The target is the beta subunit of a bacterial C-deglycosylation enzyme.

Target sequence: MFDKMMLCDEGFENIVENGETIGFALLARLPYYRGLGLSMIEDIGLTVDGVPVARGDVRFSVRGRSWTLDEMETEYGDRWNFGEKAKVTVLRPGGLTPGAHKVEIAVRMRVSYLPFVPTTKTGRELQLAA

Starting nanobody, numbered sequentially along the chain: EVQLVESGGGVVQPGGSLRLSCAASGFTFSDYIMYWYRQAAGIERELIASITPSGSTYYVDSVKGRFTISRDNSENTMYLQMNSLRAEDTGLYYCARAKLYLEDGRYVIYLDEFYWGQGTLVTVSS

Here is the predicted structure of the unmutated complex.
Amino acid sequence: MFDKMMLCDEGFENIVENGETIGFALLARLPYYRGLGLSMIEDIGLTVDGVPVARGDVRFSVRGRSWTLDEMETEYGDRWNFGEKAKVTVLRPGGLTPGAHKVEIAVRMRVSYLPFVPTTKTGRELQLAA
Amino acid sequence: EVQLVESGGGVVQPGGSLRLSCAASGFTFSDYIMYWYRQAAGIERELIASITPSGSTYYVDSVKGRFTISRDNSENTMYLQMNSLRAEDTGLYYCARAKLYLEDGRYVIYLDEFYWGQGTLVTVSS
Repeated sequence: MFDKMMLCDEGFENIVENGETIGFALLARLPYYRGLGLSMIEDIGLTVDGVPVARGDVRFSVRGRSWTLDEMETEYGDRWNFGEKAKVTVLRPGGLTPGAHKVEIAVRMRVSYLPFVPTTKTGRELQLAA
Repeated sequence: EVQLVESGGGVVQPGGSLRLSCAASGFTFSDYIMYWYRQAAGIERELIASITPSGSTYYVDSVKGRFTISRDNSENTMYLQMNSLRAEDTGLYYCARAKLYLEDGRYVIYLDEFYWGQGTLVTVSS
């Protein structure tokens, strides 16, 4: 809403642990006018090449700490700061093929400046290096 | 071509009043949520008020009771009446728009359709 880019150009990559590609990650900024406590993040939805990602496969990381989306709902001691690039990791054995992928991100917060709480979406093509 | 042009800013003493206007063109104004934001020097922009196409309004606590947002869909113009101005109201005031979609029973805003005006300066000083 306040920053013109929720999805960052950089940081779109497969994640390798112990020699195996376990998934992929991207960098995202909070689509709000200020930082929020993590418990105020209701959902982070992802769709890659038209295929939605299961909620349980999403991991959120800032400043060296990581959470599932369910864990964030009760995390009262940490924040997603304004302008901070959070690492959003999707658990997906084998990751993604190199090249262009269409990525849509949808963030729902527990607060709004409307009579209802909208989901804030953006989508763009991101390049995954070989 | 989408344009949002703010006007009505100026210098005013504490306790004074100003009326800002946001003239819109290049889109169907009556379909859009309209917003007023402000930015003081060295601070992030903050939302201060919003108004839906149907005229429902929202205000942040710091301006509630002092500022009134309104719109005239026939003139493609949004207004901000600012009363009882304080020094902390000093800043650059922007209008913005967003379109509300209904997708799968959920309200959705697409950030790439969000658009800002150029801003008008309000200075509240003695």

All structures and effects of substitutions described here are inferred from computational predictions, with none measured experimentally.

## Mutant 1: Y107H

The CDR3 substitution Y107H leaves the ranking essentially unchanged. Neither version of the nanobody is placed on the target with confidence, so there are no contacts to compare. The starting sequence remains the template, the best design so far.

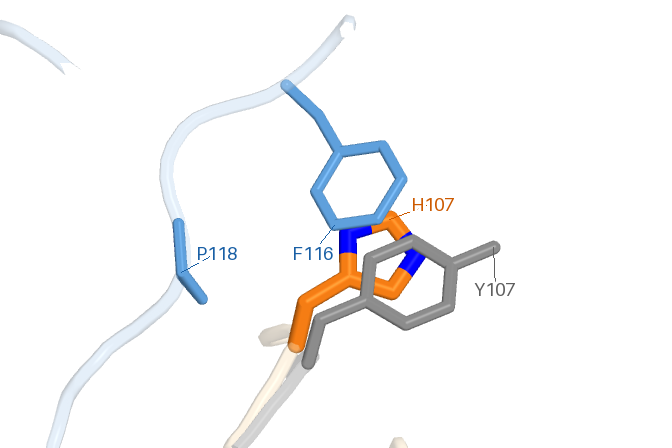
Y107H near target Phe116 and Pro118, with the old side chain gray, the new one orange and target residues blue. Each close-up shows one of several predicted models, with close polar atoms joined by dashes; only those that persist from model to model count as bonds in the text.

## Mutant 2: Y107H and L111P

Combining Y107H with L111P, also in CDR3, gives a mutant predicted to bind more tightly. A defined complex emerges: binder His107 lies against target Phe116 and forms a backbone hydrogen bond with target Thr119, while binder Pro111 contacts target Phe2 and Thr120. Since Y107H alone changes little, the gain seems to require proline, whose ring may restrain the loop. Both substitutions enter the template.

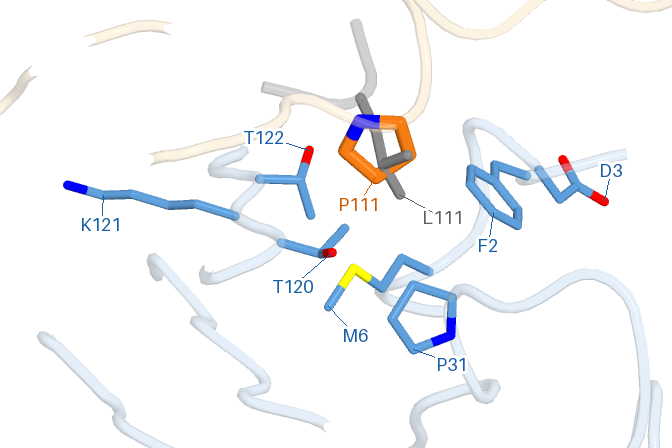
L111P among target residues including Phe2, Met6, Thr120 and Thr122.

## Mutant 3: Y110F

With Y110F in CDR3, the design ranks worse. The template's Tyr110 rests against target Lys121, whereas the mutant has no reliable placement. Only a hydroxyl is removed, suggesting that this polar group matters, although no hydrogen-bond partner is evident. Tyrosine stays.

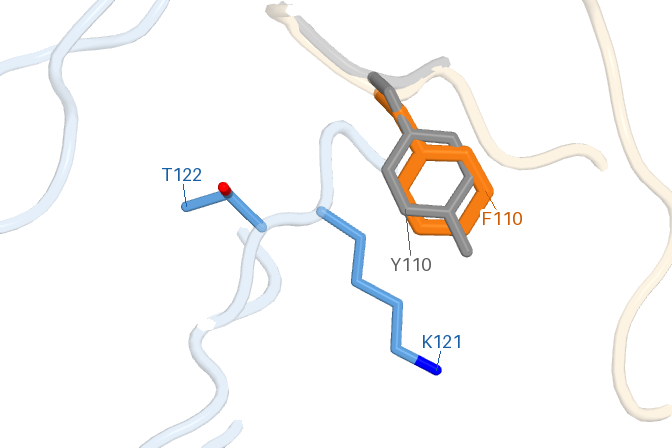
Y110F beside target Lys121 and Thr122.

## Mutant 4: H107Q

H107Q is predicted to be harmless but brings no gain. Glutamine preserves both the packing against target Phe116 and the backbone bond to target Thr119, so an aromatic ring appears dispensable here. The template keeps histidine.

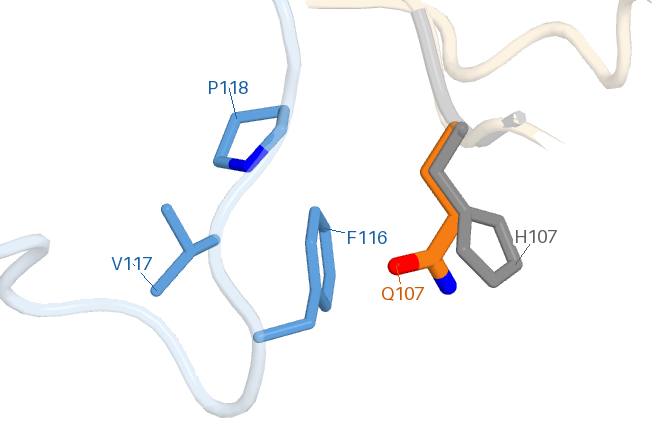
H107Q beside target Phe116, Val117 and Pro118.

## Mutant 5: V108H and F114Y

Together, the CDR3 substitutions V108H and F114Y rank far worse. In the template, Val108 contacts target Lys121 and Phe114 contacts target Phe2; the mutant loses its defined pose. Added polarity may spoil either packing site, but the two effects cannot be separated. Neither change is kept.

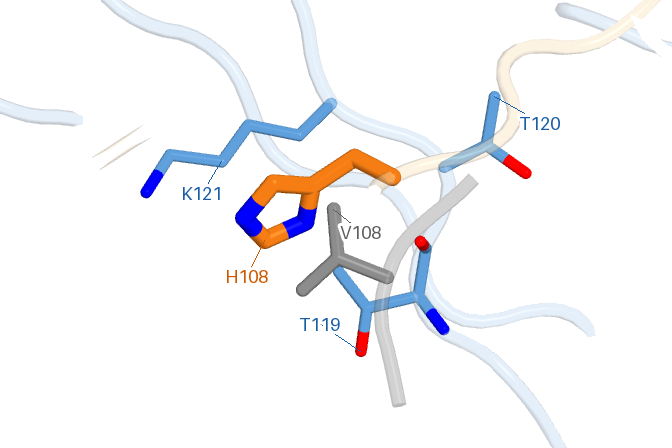
V108H overlaid on the template's pose, near target Thr119, Thr120 and Lys121.

## Mutant 6: Y110R

The Y110R mutant is predicted to bind much more weakly and is set aside. A flexible cation replaces the ring lying against target Lys121, and the binding mode becomes uncertain. Lost packing and repulsion from the lysine are both plausible causes.

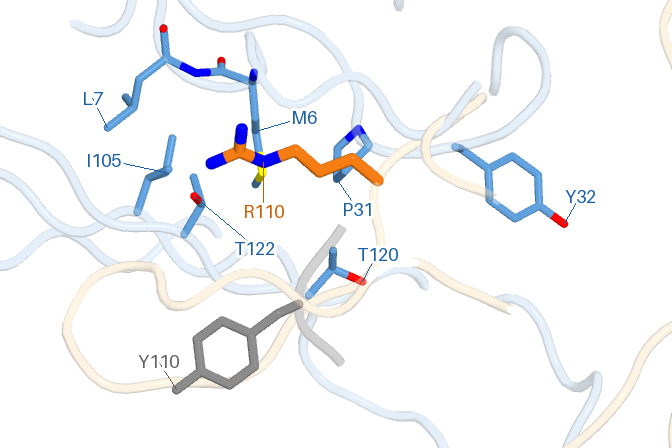
Y110R overlaid on the template's pose, with target residues including Met6, Thr120 and Thr122.

## Mutant 7: Y35N

In CDR1, Y35N is predicted to be very harmful. Binder Tyr35 only grazes target Leu114, yet with asparagine no convincing complex forms. So slight a contact does not explain the loss; the large ring may support the nanobody's own binding surface. It is retained.

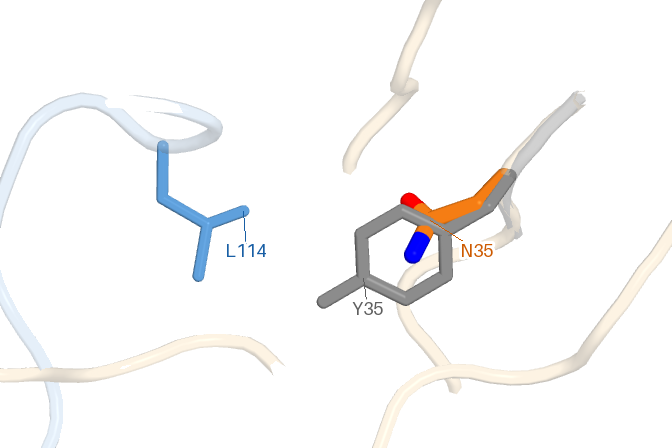
Y35N overlaid on the template's pose, beside target Leu114.

## Mutant 8: D112E

Lengthening a CDR3 side chain by D112E improves the ranking. Binder Asp112 merely brushes target Lys4, but glutamate forms a hydrogen bond to target Thr122, which binder Pro111 now also contacts. The charge is the same, so the extra reach is probably what helps. Glu112 joins the template.

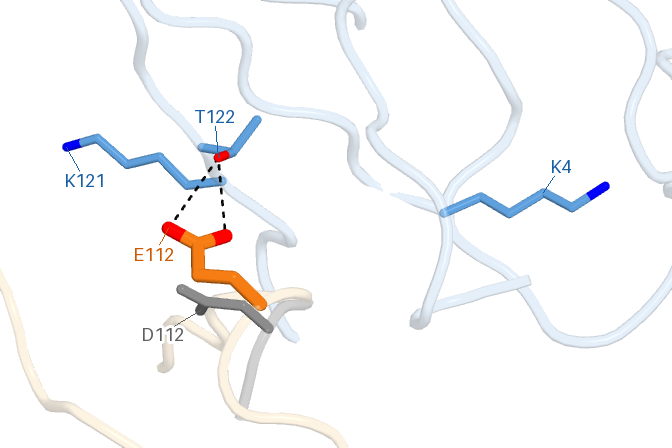
D112E with target Lys4, Lys121 and Thr122.

## Mutant 9: H107I

H107I ranks far below the template and is discarded. Histidine contacts target Phe116 and Pro118 and bonds through its backbone to target Thr119; isoleucine leaves the nanobody without a dependable pose. Given that glutamine is tolerated, branching next to the backbone or loss of polarity may be responsible.

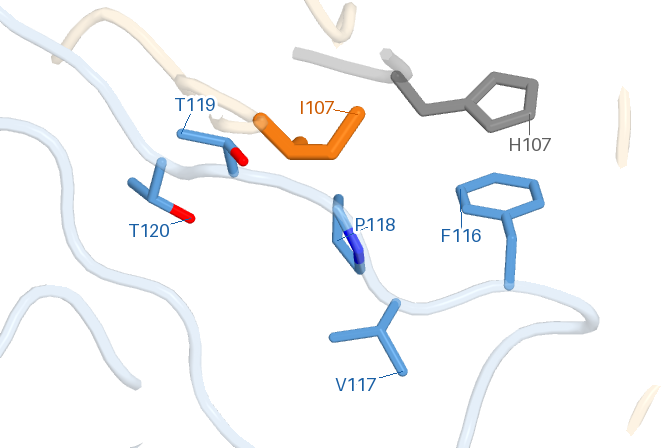
H107I overlaid on the template's pose, along target Phe116 to Thr120.

## Mutant 10: E112H

Weaker binding is predicted for E112H. The hydrogen bond to target Thr122 disappears, and histidine finds no lasting contact in its place. Its ring presumably cannot mimic a carboxylate on a flexible arm, and glutamate stays.

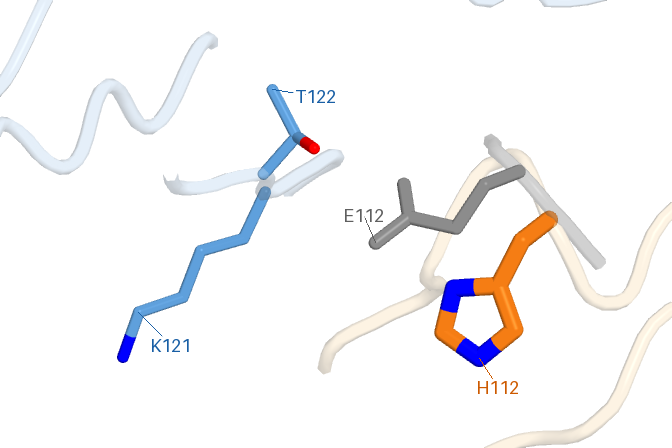
E112H near target Lys121 and Thr122.

## Mutant 11: F29L

The CDR1 substitution F29L is predicted to be helpful and is carried forward. Neither residue touches the target consistently, so contacts do not explain the gain. This position usually faces into the nanobody, where a smaller hydrophobic side chain might adjust how the loop sits.

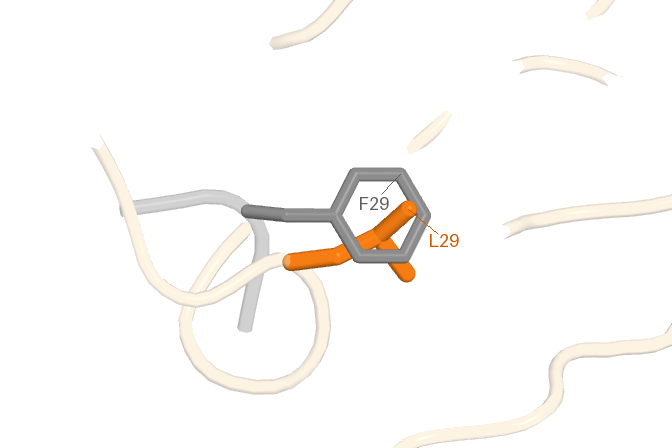
F29L, with no target residue close enough to be drawn.

## Mutant 12: Y110P

Y110P makes the design rank much worse and is dropped. The aromatic ring that meets target Lys121 is gone, and the mutant cannot be placed confidently. Proline also removes a backbone NH and may distort the segment of CDR3 that runs alongside the target strand.

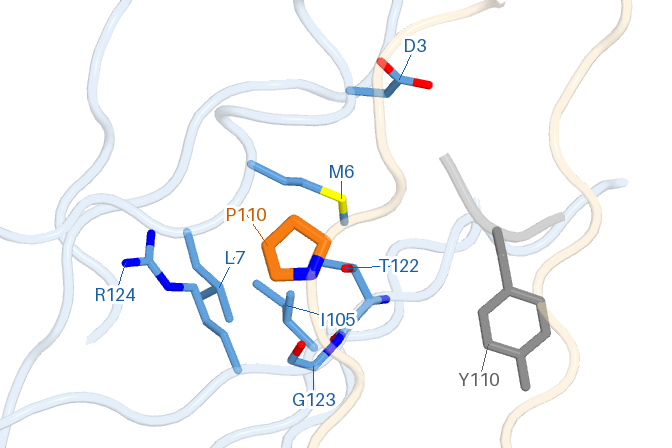
Y110P overlaid on the template's pose, with target residues including Met6, Thr122 and Arg124.

## Mutant 13: H107Y

The reversion H107Y is predicted to weaken binding. Tyrosine keeps the contacts with target Phe116 and Thr119 and adds target Pro118, while binder Val60 and Ile109 also gain packing. However, binder Tyr35 parts from target Tyr113, and binder Tyr58 loses its hydrogen bond and packing with target Ser112. The larger ring may shift the nanobody, trading local contact for losses elsewhere. His107 remains in the template.

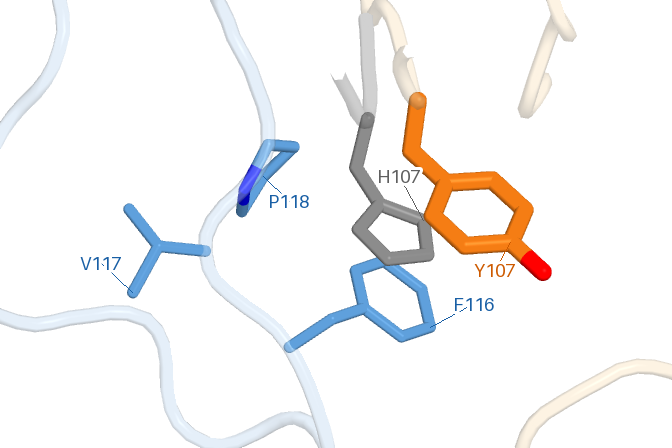
H107Y beside target Phe116, Val117 and Pro118.

## Mutant 14: P111L

Restoring leucine with P111L ranks far worse. Proline contacts target Thr120 and Thr122; leucine keeps both, reaches target Phe2 and Met6, and adds a backbone hydrogen bond to target Lys121. The contacts therefore fail to explain the result. Proline, which is retained, may contribute mainly by fixing the loop's shape.

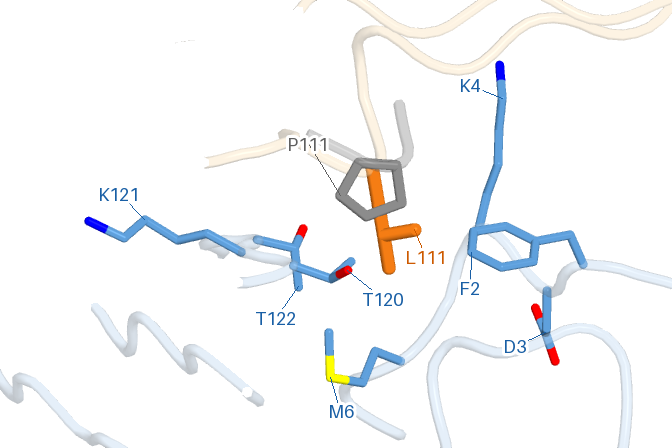
P111L among target residues including Phe2, Met6 and Thr120 to Thr122.

## Mutant 15: E112T

Predicted binding is much weaker after E112T. Threonine scarcely reaches target Thr122, to which glutamate hydrogen-bonds. As with aspartate, a short polar side chain seems unable to span the gap, and the template is unchanged.

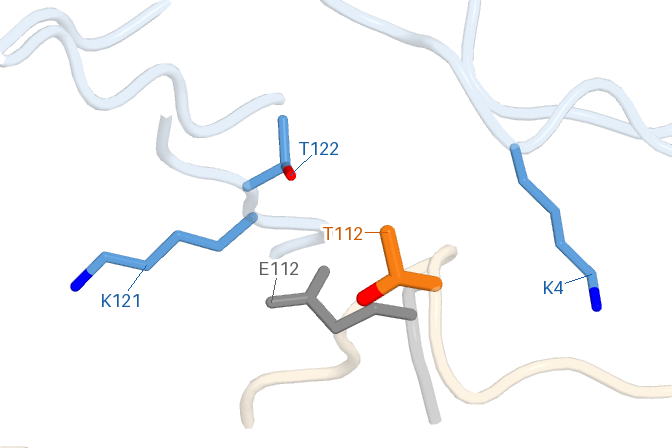
E112T with target Lys4, Lys121 and Thr122.

## Mutant 16: A98Q

At the base of CDR3, A98Q yields a mutant that ranks better and becomes the template. Neither alanine nor glutamine makes a persistent target contact, but binder Ile109 now packs against target Thr120. The benefit is probably indirect, perhaps through support of the loop.

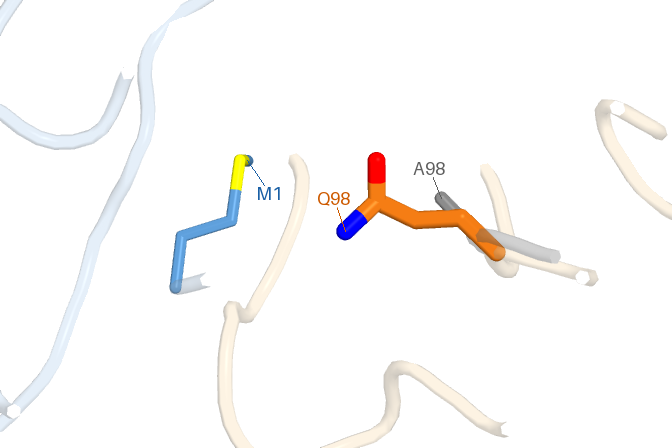
A98Q near target Met1.

## Mutant 17: Y35R

Y35R is predicted to be strongly harmful and is not adopted. Packing against target Tyr113 gives way to a hydrogen bond with the backbone of target Ser112. Binder His107 and Pro111 gain contacts, but binder Glu44 and Thr52 separate from target Phe82 and Pro115, respectively, and binder Ser50 loses its bond to the target Tyr113 backbone. Together with Y35N, this suggests that the aromatic ring helps seat this face of the nanobody.

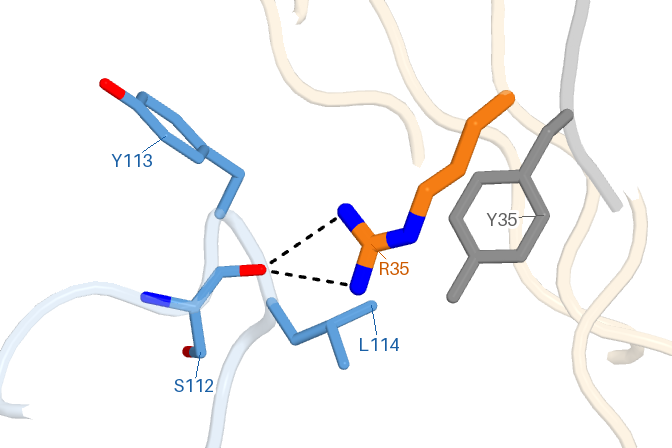
Y35R beside target Ser112, Tyr113 and Leu114.

## Mutant 18: E113D

The CDR3 substitution E113D ranks level with the template. Neither acidic side chain engages the target steadily. New packing of binder Tyr37 against target Met1 and binder Pro111 against target Phe2 brings no clear advantage, so glutamate is kept.

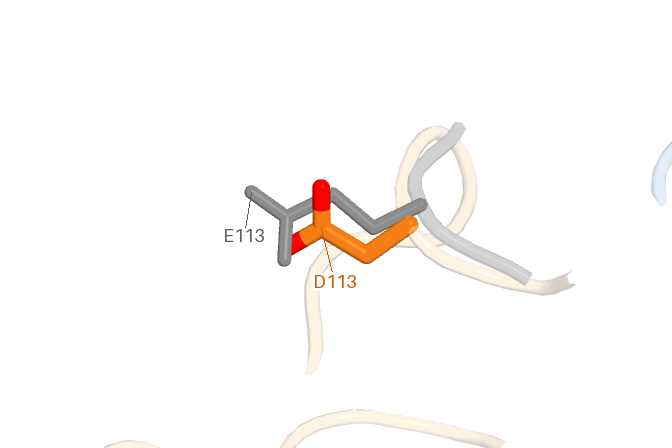
E113D, with no target residue near enough to be shown.

## The resulting design

The best design is mutant 16, which carries F29L, A98Q, Y107H, L111P and D112E. It ranks far better than the starting nanobody, and its interface is predicted with confidence.

Final sequence: EVQLVESGGGVVQPGGSLRLSCAASGFTLSDYIMYWYRQAAGIERELIASITPSGSTYYVDSVKGRFTISRDNSENTMYLQMNSLRAEDTGLYYCARQKLYLEDGRHVIYPEEFYWGQGTLVTVSS

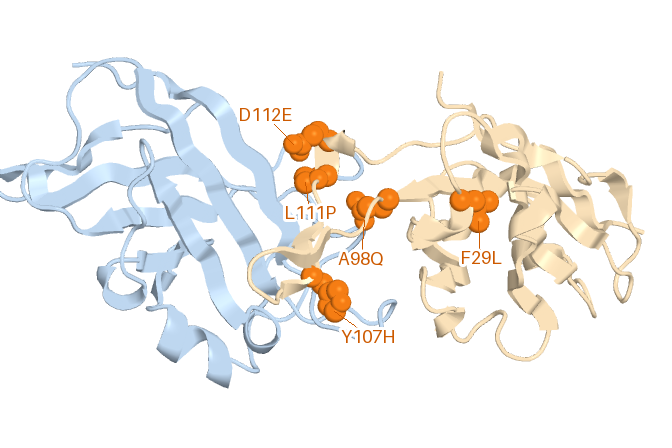
The final complex, with the target pale blue, the binder pale orange and side chains that differ from the start as orange spheres.

The predictions favor a CDR3 that pairs with the target strand from Thr119 to Thr122, using backbone hydrogen bonds from binder His107 and Ile109. On the binder, position 107 suits histidine or glutamine against target Phe116, position 110 tyrosine against target Lys121, position 111 proline, and position 112 glutamate, which reaches target Thr122. Target Lys121 also packs against binder Val108 and forms a salt bridge with binder Glu103, while binder Phe114 meets target Phe2.

A second surface, formed by binder Ile33, Tyr35, Leu47, Ser50, Thr52, Ser56 and Tyr58, holds the target loop from Ser112 to Pro115, with tyrosine preferred at binder position 35. Binder Leu29 and Gln98 appear to help indirectly.

The predictions disfavor asparagine or arginine at binder position 35, isoleucine or tyrosine at 107, phenylalanine, arginine or proline at 110, leucine at 111, shorter side chains or histidine at 112, and V108H paired with F114Y. They appear to reward keeping both surfaces seated more than simply adding contacts.